Biochemist: The target is a GntR family transcriptional regulator from Eubacteriales, possibly just one domain: MFSIDFRNPKPIYEQLSDSIEKLAIKGILKPDEQLPSVRQLAMELSINPNTIQRAYTALESKGITYSVKGRGSFICPNCKDAINNRLENIKNEIQKLVYEARDIGATDDLISSWIK

The starting binder is a nanobody: QVQLQESGGGLVAAGGSLRLSCAASGNISRVLERGWYRQAPGKERELVASISRGGRTNYADSVKGRFTISRDNAKNTVYLAMASLKPEDTAVYYCAASPRFTFKPSLITEETFDYWGQGTQVTVSS

This is the structural model for those sequences.
Amino acid sequence: MFSIDFRNPKPIYEQLSDSIEKLAIKGILKPDEQLPSVRQLAMELSINPNTIQRAYTALESKGITYSVKGRGSFICPNCKDAINNRLENIKNEIQKLVYEARDIGATDDLISSWIK
Amino acid sequence: QVQLQESGGGLVAAGGSLRLSCAASGNISRVLERGWYRQAPGKERELVASISRGGRTNYADSVKGRFTISRDNAKNTVYLAMASLKPEDTAVYYCAASPRFTFKPSLITEETFDYWGQGTQVTVSS
Repeated sequence: MFSIDFRNPKPIYEQLSDSIEKLAIKGILKPDEQLPSVRQLAMELSINPNTIQRAYTALESKGITYSVKGRGSFICPNCKDAINNRLENIKNEIQKLVYEARDIGATDDLISSWIK
Repeated sequence: QVQLQESGGGLVAAGGSLRLSCAASGNISRVLERGWYRQAPGKERELVASISRGGRTNYADSVKGRFTISRDNAKNTVYLAMASLKPEDTAVYYCAASPRFTFKPSLITEETFDYWGQGTQVTVSS
């Protein structure tokens, strides 16, 4: 999904950060490409700049973008670390769910059968 | 619900000009993209131009430099000024609106748009 949709129940800051992340991973947003300023994008979407700032902050913490003081936000040239970090977070969430399943009685065979 | 009404179509000689209007009504507060599509007989509907709430525009290569999309926020109306018209521009022109915003305008597709007008005929005589 590469668009922002106000009808979607997902928070706008999350839609924006997910959209930019996917575009960067696919190479549609190129290395070192400058993102629109927080103010410009807030005007475009007619939303609070803090929402845009939250999305940009999340992207930077994930290693998808970097900031240059006085110049704005840019796509990181090497997104492999960001992909690996996302996969590690997914792994941890899977492990938590597996722990929960075992705690209520699931066997290892049952849990393994859920994976194709 | 969003209702769209086109006006301004008609017959015009090649090289001439025409201005289409699209008035929007209903629940328009979250309309983020407005656009014009056209469909010639026997052809698929194609994007002509789009404009975002913030004024970012996108044009099909075939109309760049000849057509201009604009908006009047006070009237909730989007315009398509068409100049240097060619017989190839003959089509039914549809206005469209979307509650979606696409980060790169080049990713806008027909499926981006949820609301459509009924169309207005533009005929360019040779």

How does it sit?

Structural biologist: The structures and binding effects, however plausible, are all computed rather than measured. Numbering is sequential along each chain, not by an antibody scheme.

In CDR3, Phe101 pairs its backbone with target Ile4 and rests against Leu41, Glu44 and Leu45. Phe103 meets target Ile20, Leu23, Pro36 and Leu41. Arg100, Lys104 and Asp114 form salt bridges with target Asp5, Glu33 and Arg7, respectively. CDR1 covers target Phe6, and CDR2 hydrogen-bonds to target Glu44.

Biochemist: What does Gly55→Asn/Leu107→Trp do to the nanobody?

Structural biologist: It ranks about level with the start, which remains the current lead. Trp107 in CDR3 reaches target Ile28, but Asn55 in CDR2 finds no lasting partner, and Lys104 comes off target Leu29.

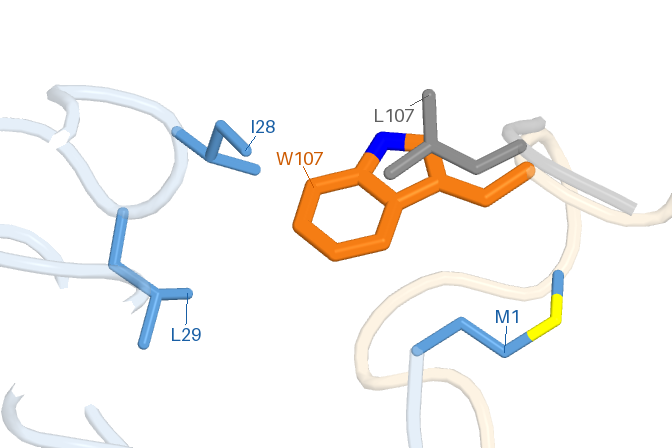
Leu107→Trp near target Ile28 and Leu29, with the old binder overlaid on the new pose, the old side chain gray, the new orange and target residues blue. Throughout, dashed lines are the polar contacts of just the one model drawn; the text goes by what most predictions agree on, which may be fewer bonds.

Biochemist: And Gly55→Ala?

Structural biologist: It is predicted to be harmless but no help, and is not kept. Glycine only grazes target Glu44, and alanine makes no stable contact. Binder Arg56 loses its salt bridge to Glu44, apparently at little cost.

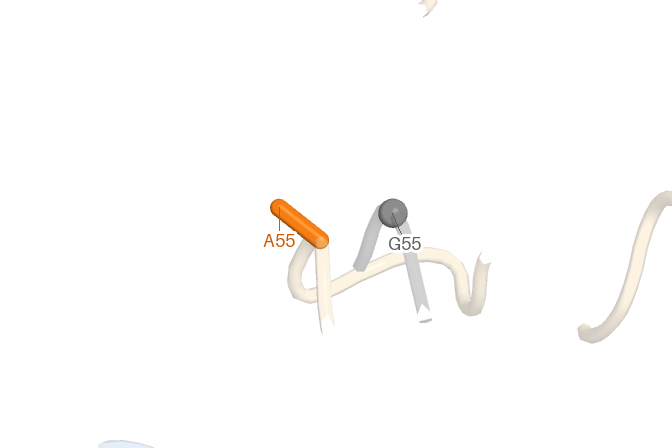
Gly55→Ala, with no target residue near enough to draw.

Biochemist: What about Phe103→Tyr?

Structural biologist: That ranks lower. The design cannot be placed reliably, so I can only infer that a hydroxyl is unwelcome in the greasy patch around target Ile20 and Leu23.

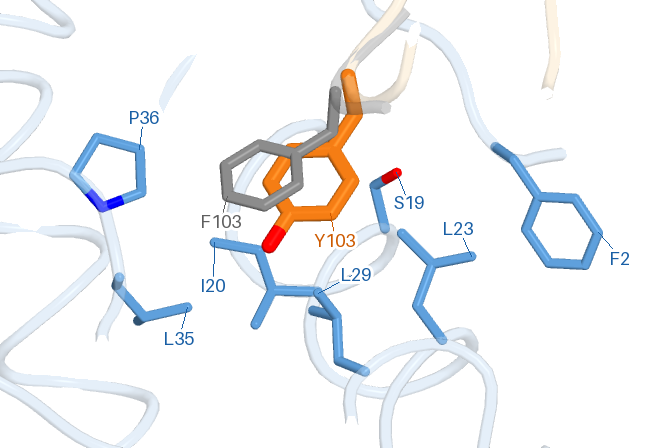
Phe103→Tyr laid onto the earlier pose, near target Ile20, Leu23 and Pro36.

Biochemist: How does Pro99→Leu fare?

Structural biologist: It is predicted to strengthen binding and becomes the current lead. Both residues lie against target Arg7, so the contacts leave the gain unexplained. Leucine may fit arginine's hydrocarbon stem better, or relax the CDR3 backbone.

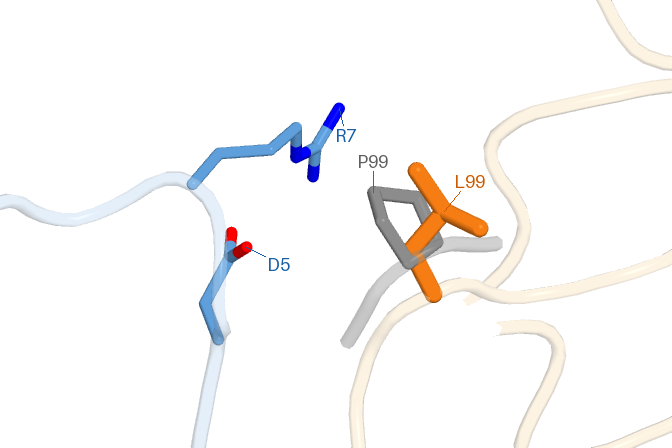
Pro99→Leu beside target Asp5 and Arg7.

Biochemist: With Leu99 in place, what about Ser52→Arg?

Structural biologist: The design ranks lower. Serine's hydrogen bond to target Glu44 becomes a salt bridge, but that glutamate loses its backbone hydrogen bond from binder Gly54 and its contact with Phe101. The long side chain probably disrupts a close fit.

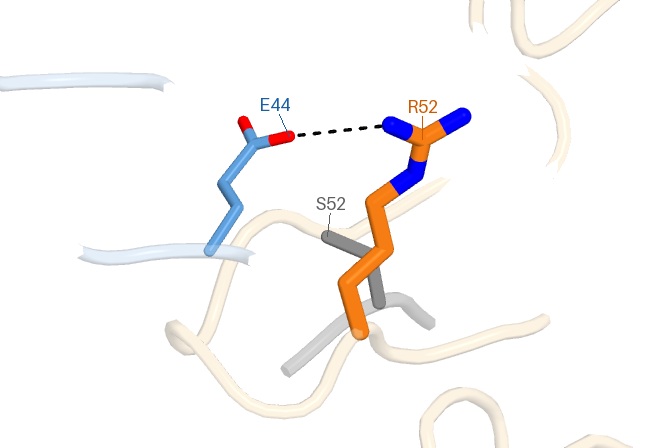
Ser52→Arg beside target Glu44.

Biochemist: And Phe103→Asp?

Structural biologist: It is expected to reduce affinity sharply, and no trustworthy pose emerges. In the current lead, the ring nestles among target Leu16, Ser19, Ile20 and Leu23. Burying a charge against that largely nonpolar helix is probably costly.

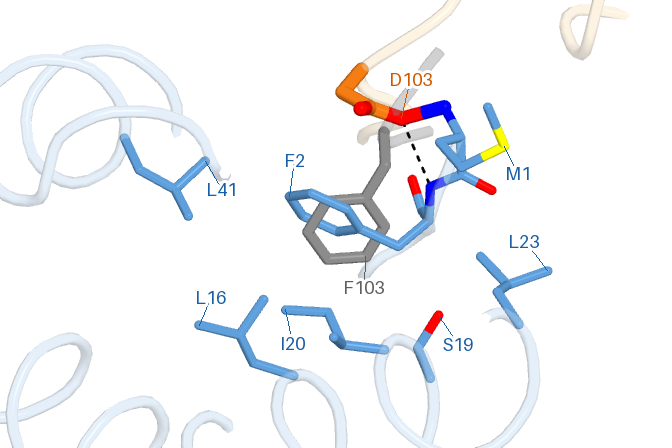
Phe103→Asp near target Leu16, Ile20 and Leu23.

Biochemist: What happens with Leu107→Asp/Asp114→Gly?

Structural biologist: Together they are predicted to be harmful. Leu107's packing against target Leu23 and Ile28 disappears, as does Asp114's salt bridge to target Arg7, and the binder shifts. Either mutation could be responsible.

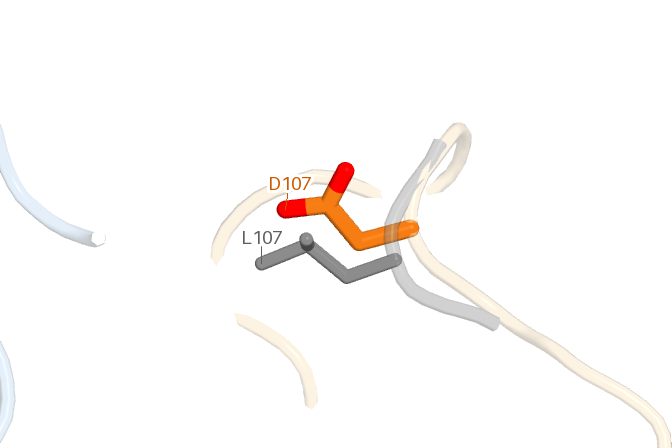
Leu107→Asp, with the old binder overlaid on the new pose and no target residue near enough to draw.

Biochemist: And Leu32→Phe/Leu107→Gly?

Structural biologist: This pair ranks far lower, and its placement is uncertain. Leu32 in CDR1 fits against target Phe6 and Leu45, where a ring might be too bulky, while glycine removes the side chain covering target Leu23 and Ile28. The effects cannot be separated.

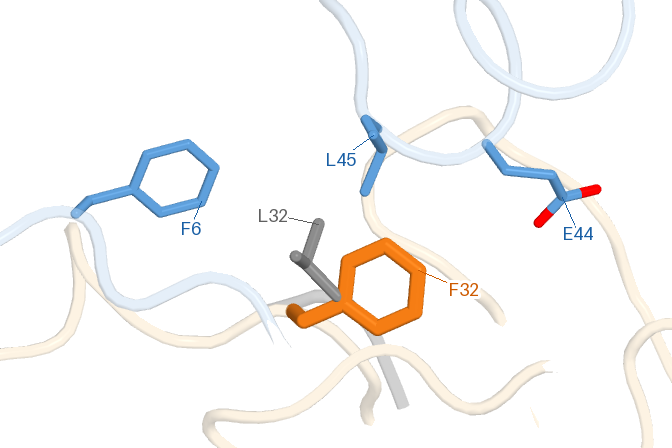
Leu32→Phe near target Phe6, Glu44 and Leu45.

Biochemist: What does Leu99→Gln do?

Structural biologist: It is predicted to weaken binding. Glutamine fails to keep leucine's contact with target Arg7, suggesting that nonpolar packing serves better here than an amide.

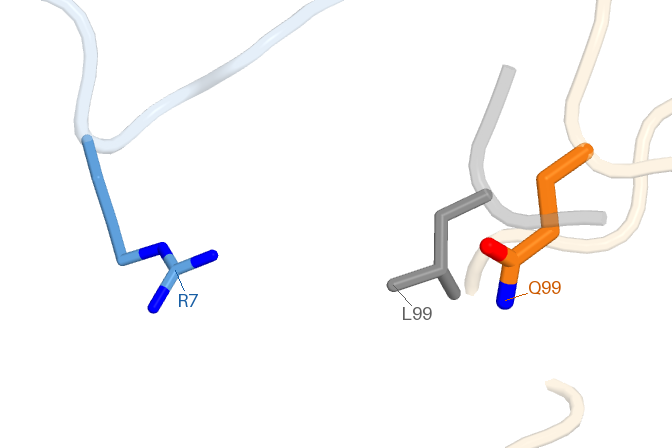
Leu99→Gln beside target Arg7.

Biochemist: And Leu99→Ile?

Structural biologist: It also ranks lower. Isoleucine leaves target Arg7 and merely brushes Ser3, while binder Leu32 loses target Phe6. Hydrophobicity alone seems insufficient, and branching next to the backbone may not suit this loop.

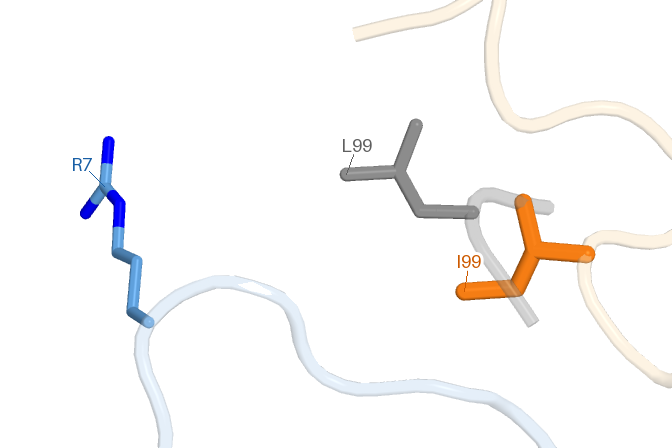
Leu99→Ile near target Arg7.

Biochemist: How about Arg100→Phe?

Structural biologist: That is expected to reduce affinity. It removes a positive charge near target Arg7, but trades contact with target Asp5 for Met1, Phe2 and Ser3. The binder moves, and Phe101 pairs its backbone with target Phe2 instead of Ile4. That slip may outweigh any relief of repulsion.

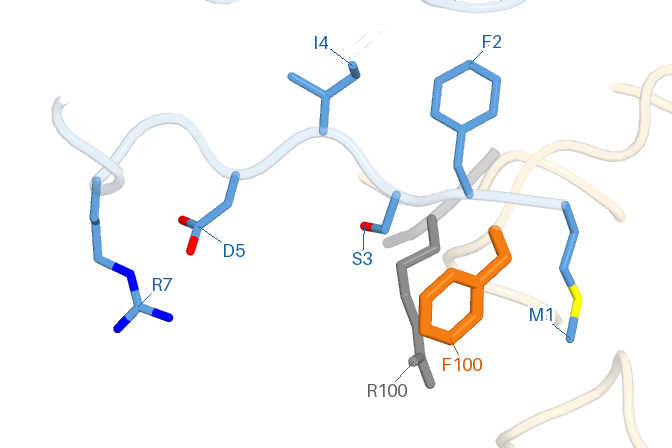
Arg100→Phe near target Met1, Phe2, Ser3 and Asp5.

Biochemist: What about Arg30→Leu in CDR1?

Structural biologist: The mutation is predicted to be harmful. Arginine lies against target Phe6, whereas leucine has no consistent partner. Arginine's reach and flat, charged tip may suit that aromatic ring.

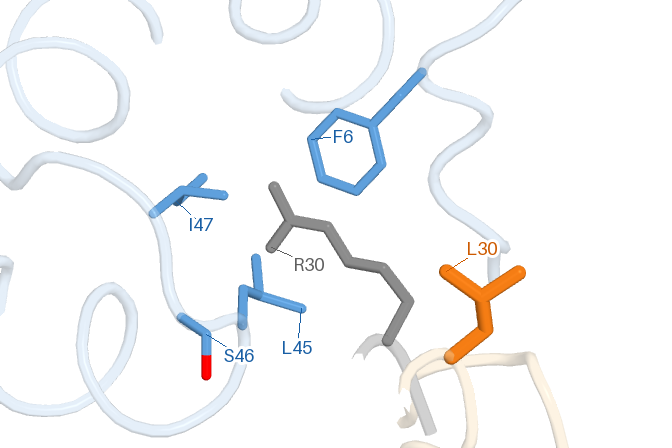
Arg30→Leu near target Phe6 and Ser46.

Biochemist: And Phe101→Leu?

Structural biologist: It ranks lower. The backbone hydrogen bond to target Ile4 survives, but packing against Ile4 and Leu41 is lost. Leucine seems too small to span this site.

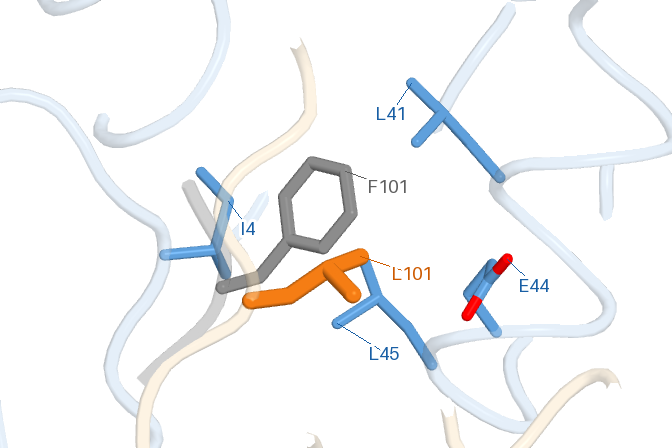
Phe101→Leu among target Ile4, Leu41, Glu44 and Leu45.

Biochemist: And Phe101→Tyr?

Structural biologist: It is expected to enhance affinity, and joins Leu99 in the current lead. Tyrosine preserves the backbone bond and the packing against target Ile4, Leu41, Glu44 and Leu45, while Arg100 picks up target Ser3. The hydroxyl shows no new hydrogen bond, so the reason for the gain is unclear.

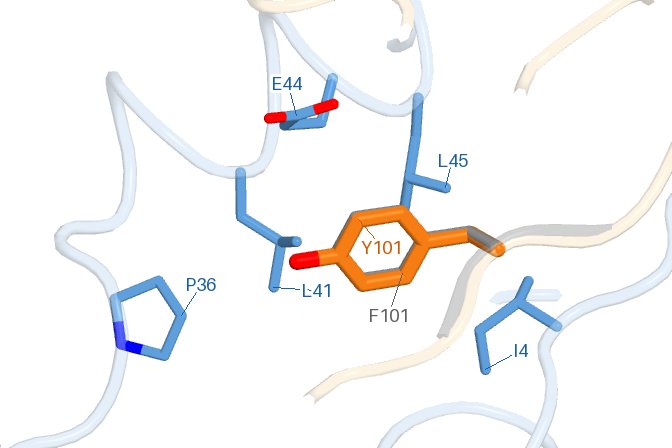
Phe101→Tyr among target Ile4, Leu41, Glu44 and Leu45.

Biochemist: What happens with Phe103→Leu/Lys104→Val?

Structural biologist: The design ranks higher, and both mutations carry forward. Leu103 keeps target Leu16 and Leu23, exchanging Ile4 and Ile20 for Leu41. Val104 gives up lysine's salt bridge to target Glu33 and hydrogen bond to the Ile28 backbone, but settles against Leu23, Ile28 and Leu29. Nearby, Thr102 gains a hydrogen bond to target Ser3. The pair may cover this hydrophobic surface better, though neither earns the credit alone.

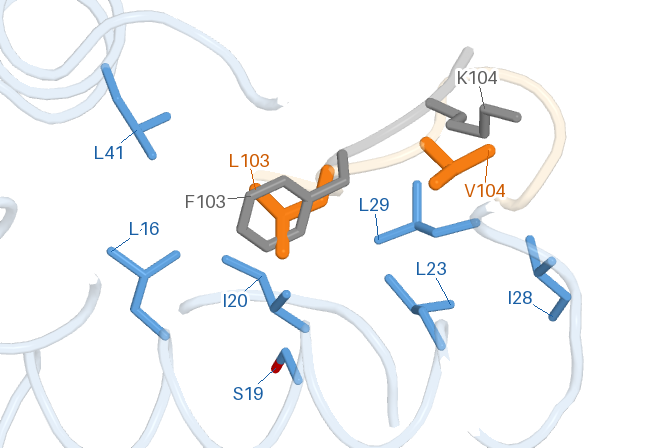
Phe103→Leu/Lys104→Val near target Leu16, Leu23, Ile28, Leu29 and Leu41.

Biochemist: How about Arg53→Leu in CDR2?

Structural biologist: The ranking hardly moves, so the current lead stands. Arginine leans on target Ser46, while leucine only skims Met43, Glu44 and Ser46. That contact appears to matter little.

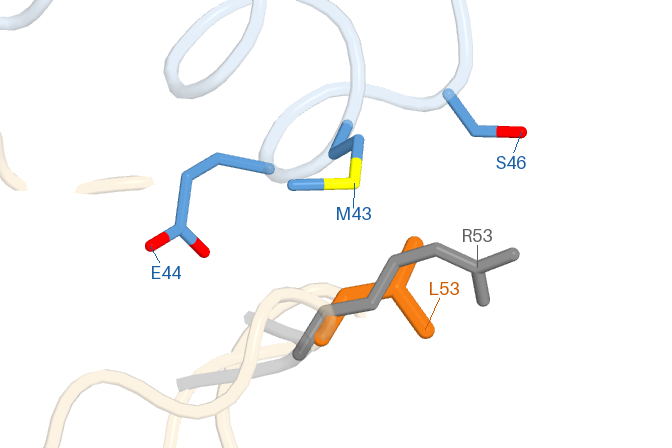
Arg53→Leu near target Met43, Glu44 and Ser46.

Biochemist: What does Leu107→Asp do by itself?

Structural biologist: It is predicted to weaken binding greatly. Packing against target Phe2 and Ile28 gives way to a hydrogen bond with the Met1 backbone, and Thr102 loses its bond to target Ser3. The new polar contact probably cannot repay the lost hydrophobic cover.

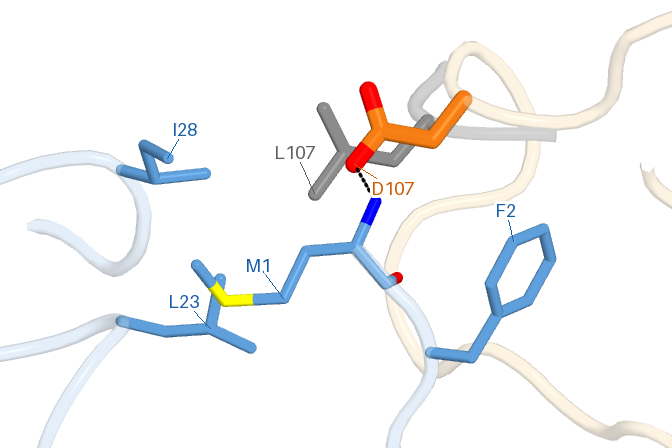
Leu107→Asp near target Met1, Phe2 and Ile28.

Biochemist: And Ser52→Tyr?

Structural biologist: It ranks lower. Target Glu44 loses its hydrogen bonds from binder positions 52 and 54, although Arg56 and Tyr101 form new polar contacts with it. Leu103 also leaves target Leu16 and Leu23. As with arginine here, bulk is the likely problem.

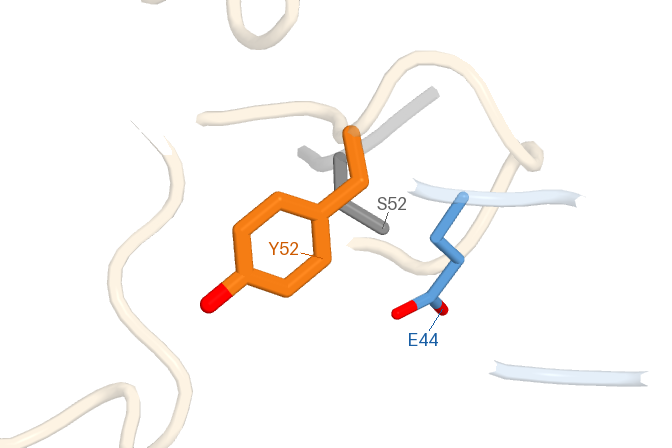
Ser52→Tyr beside target Glu44.

Biochemist: Which design is best overall?

Structural biologist: Pro99→Leu/Phe101→Tyr/Phe103→Leu/Lys104→Val ranks far higher than the start, with a confidently predicted interface. Its sequence is: QVQLQESGGGLVAAGGSLRLSCAASGNISRVLERGWYRQAPGKERELVASISRGGRTNYADSVKGRFTISRDNAKNTVYLAMASLKPEDTAVYYCAASLRYTLVPSLITEETFDYWGQGTQVTVSS

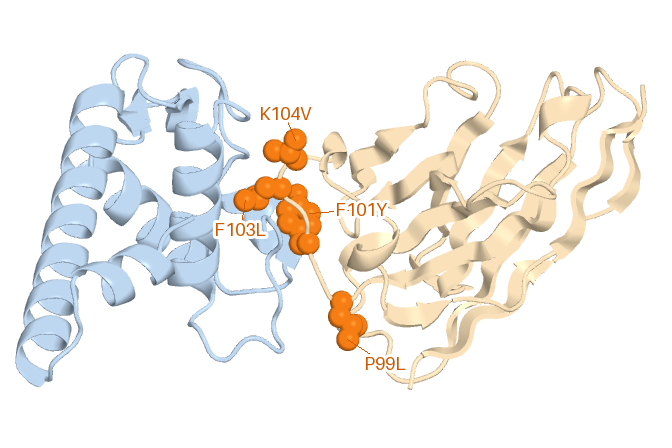
The whole final complex, with the target pale blue, the binder pale orange and side chains that differ from the start as orange spheres.

Biochemist: So what does this target want from a binder?

Structural biologist: The predictions favor a largely hydrophobic CDR3. That means an aromatic residue at 101, preferably tyrosine, with its backbone paired to target Ile4. Leu103 and Val104 together cover the patch around target Leu23, and a substantial nonpolar residue at 107 meets target Ile28. Leucine is preferred at 99, against target Arg7, with Arg100 beside target Asp5. Outside CDR3, they favor Arg30 on target Phe6 and a small hydrogen-bonding Ser52 at target Glu44. Leu32 and Asp114 look worth keeping, though neither is changed alone.

They disfavor aspartate at 103 or 107, tyrosine at 103, bulk at 52, leucine at 101, and glutamine or isoleucine at 99. Throughout, a close fit appears to count for more than an extra salt bridge.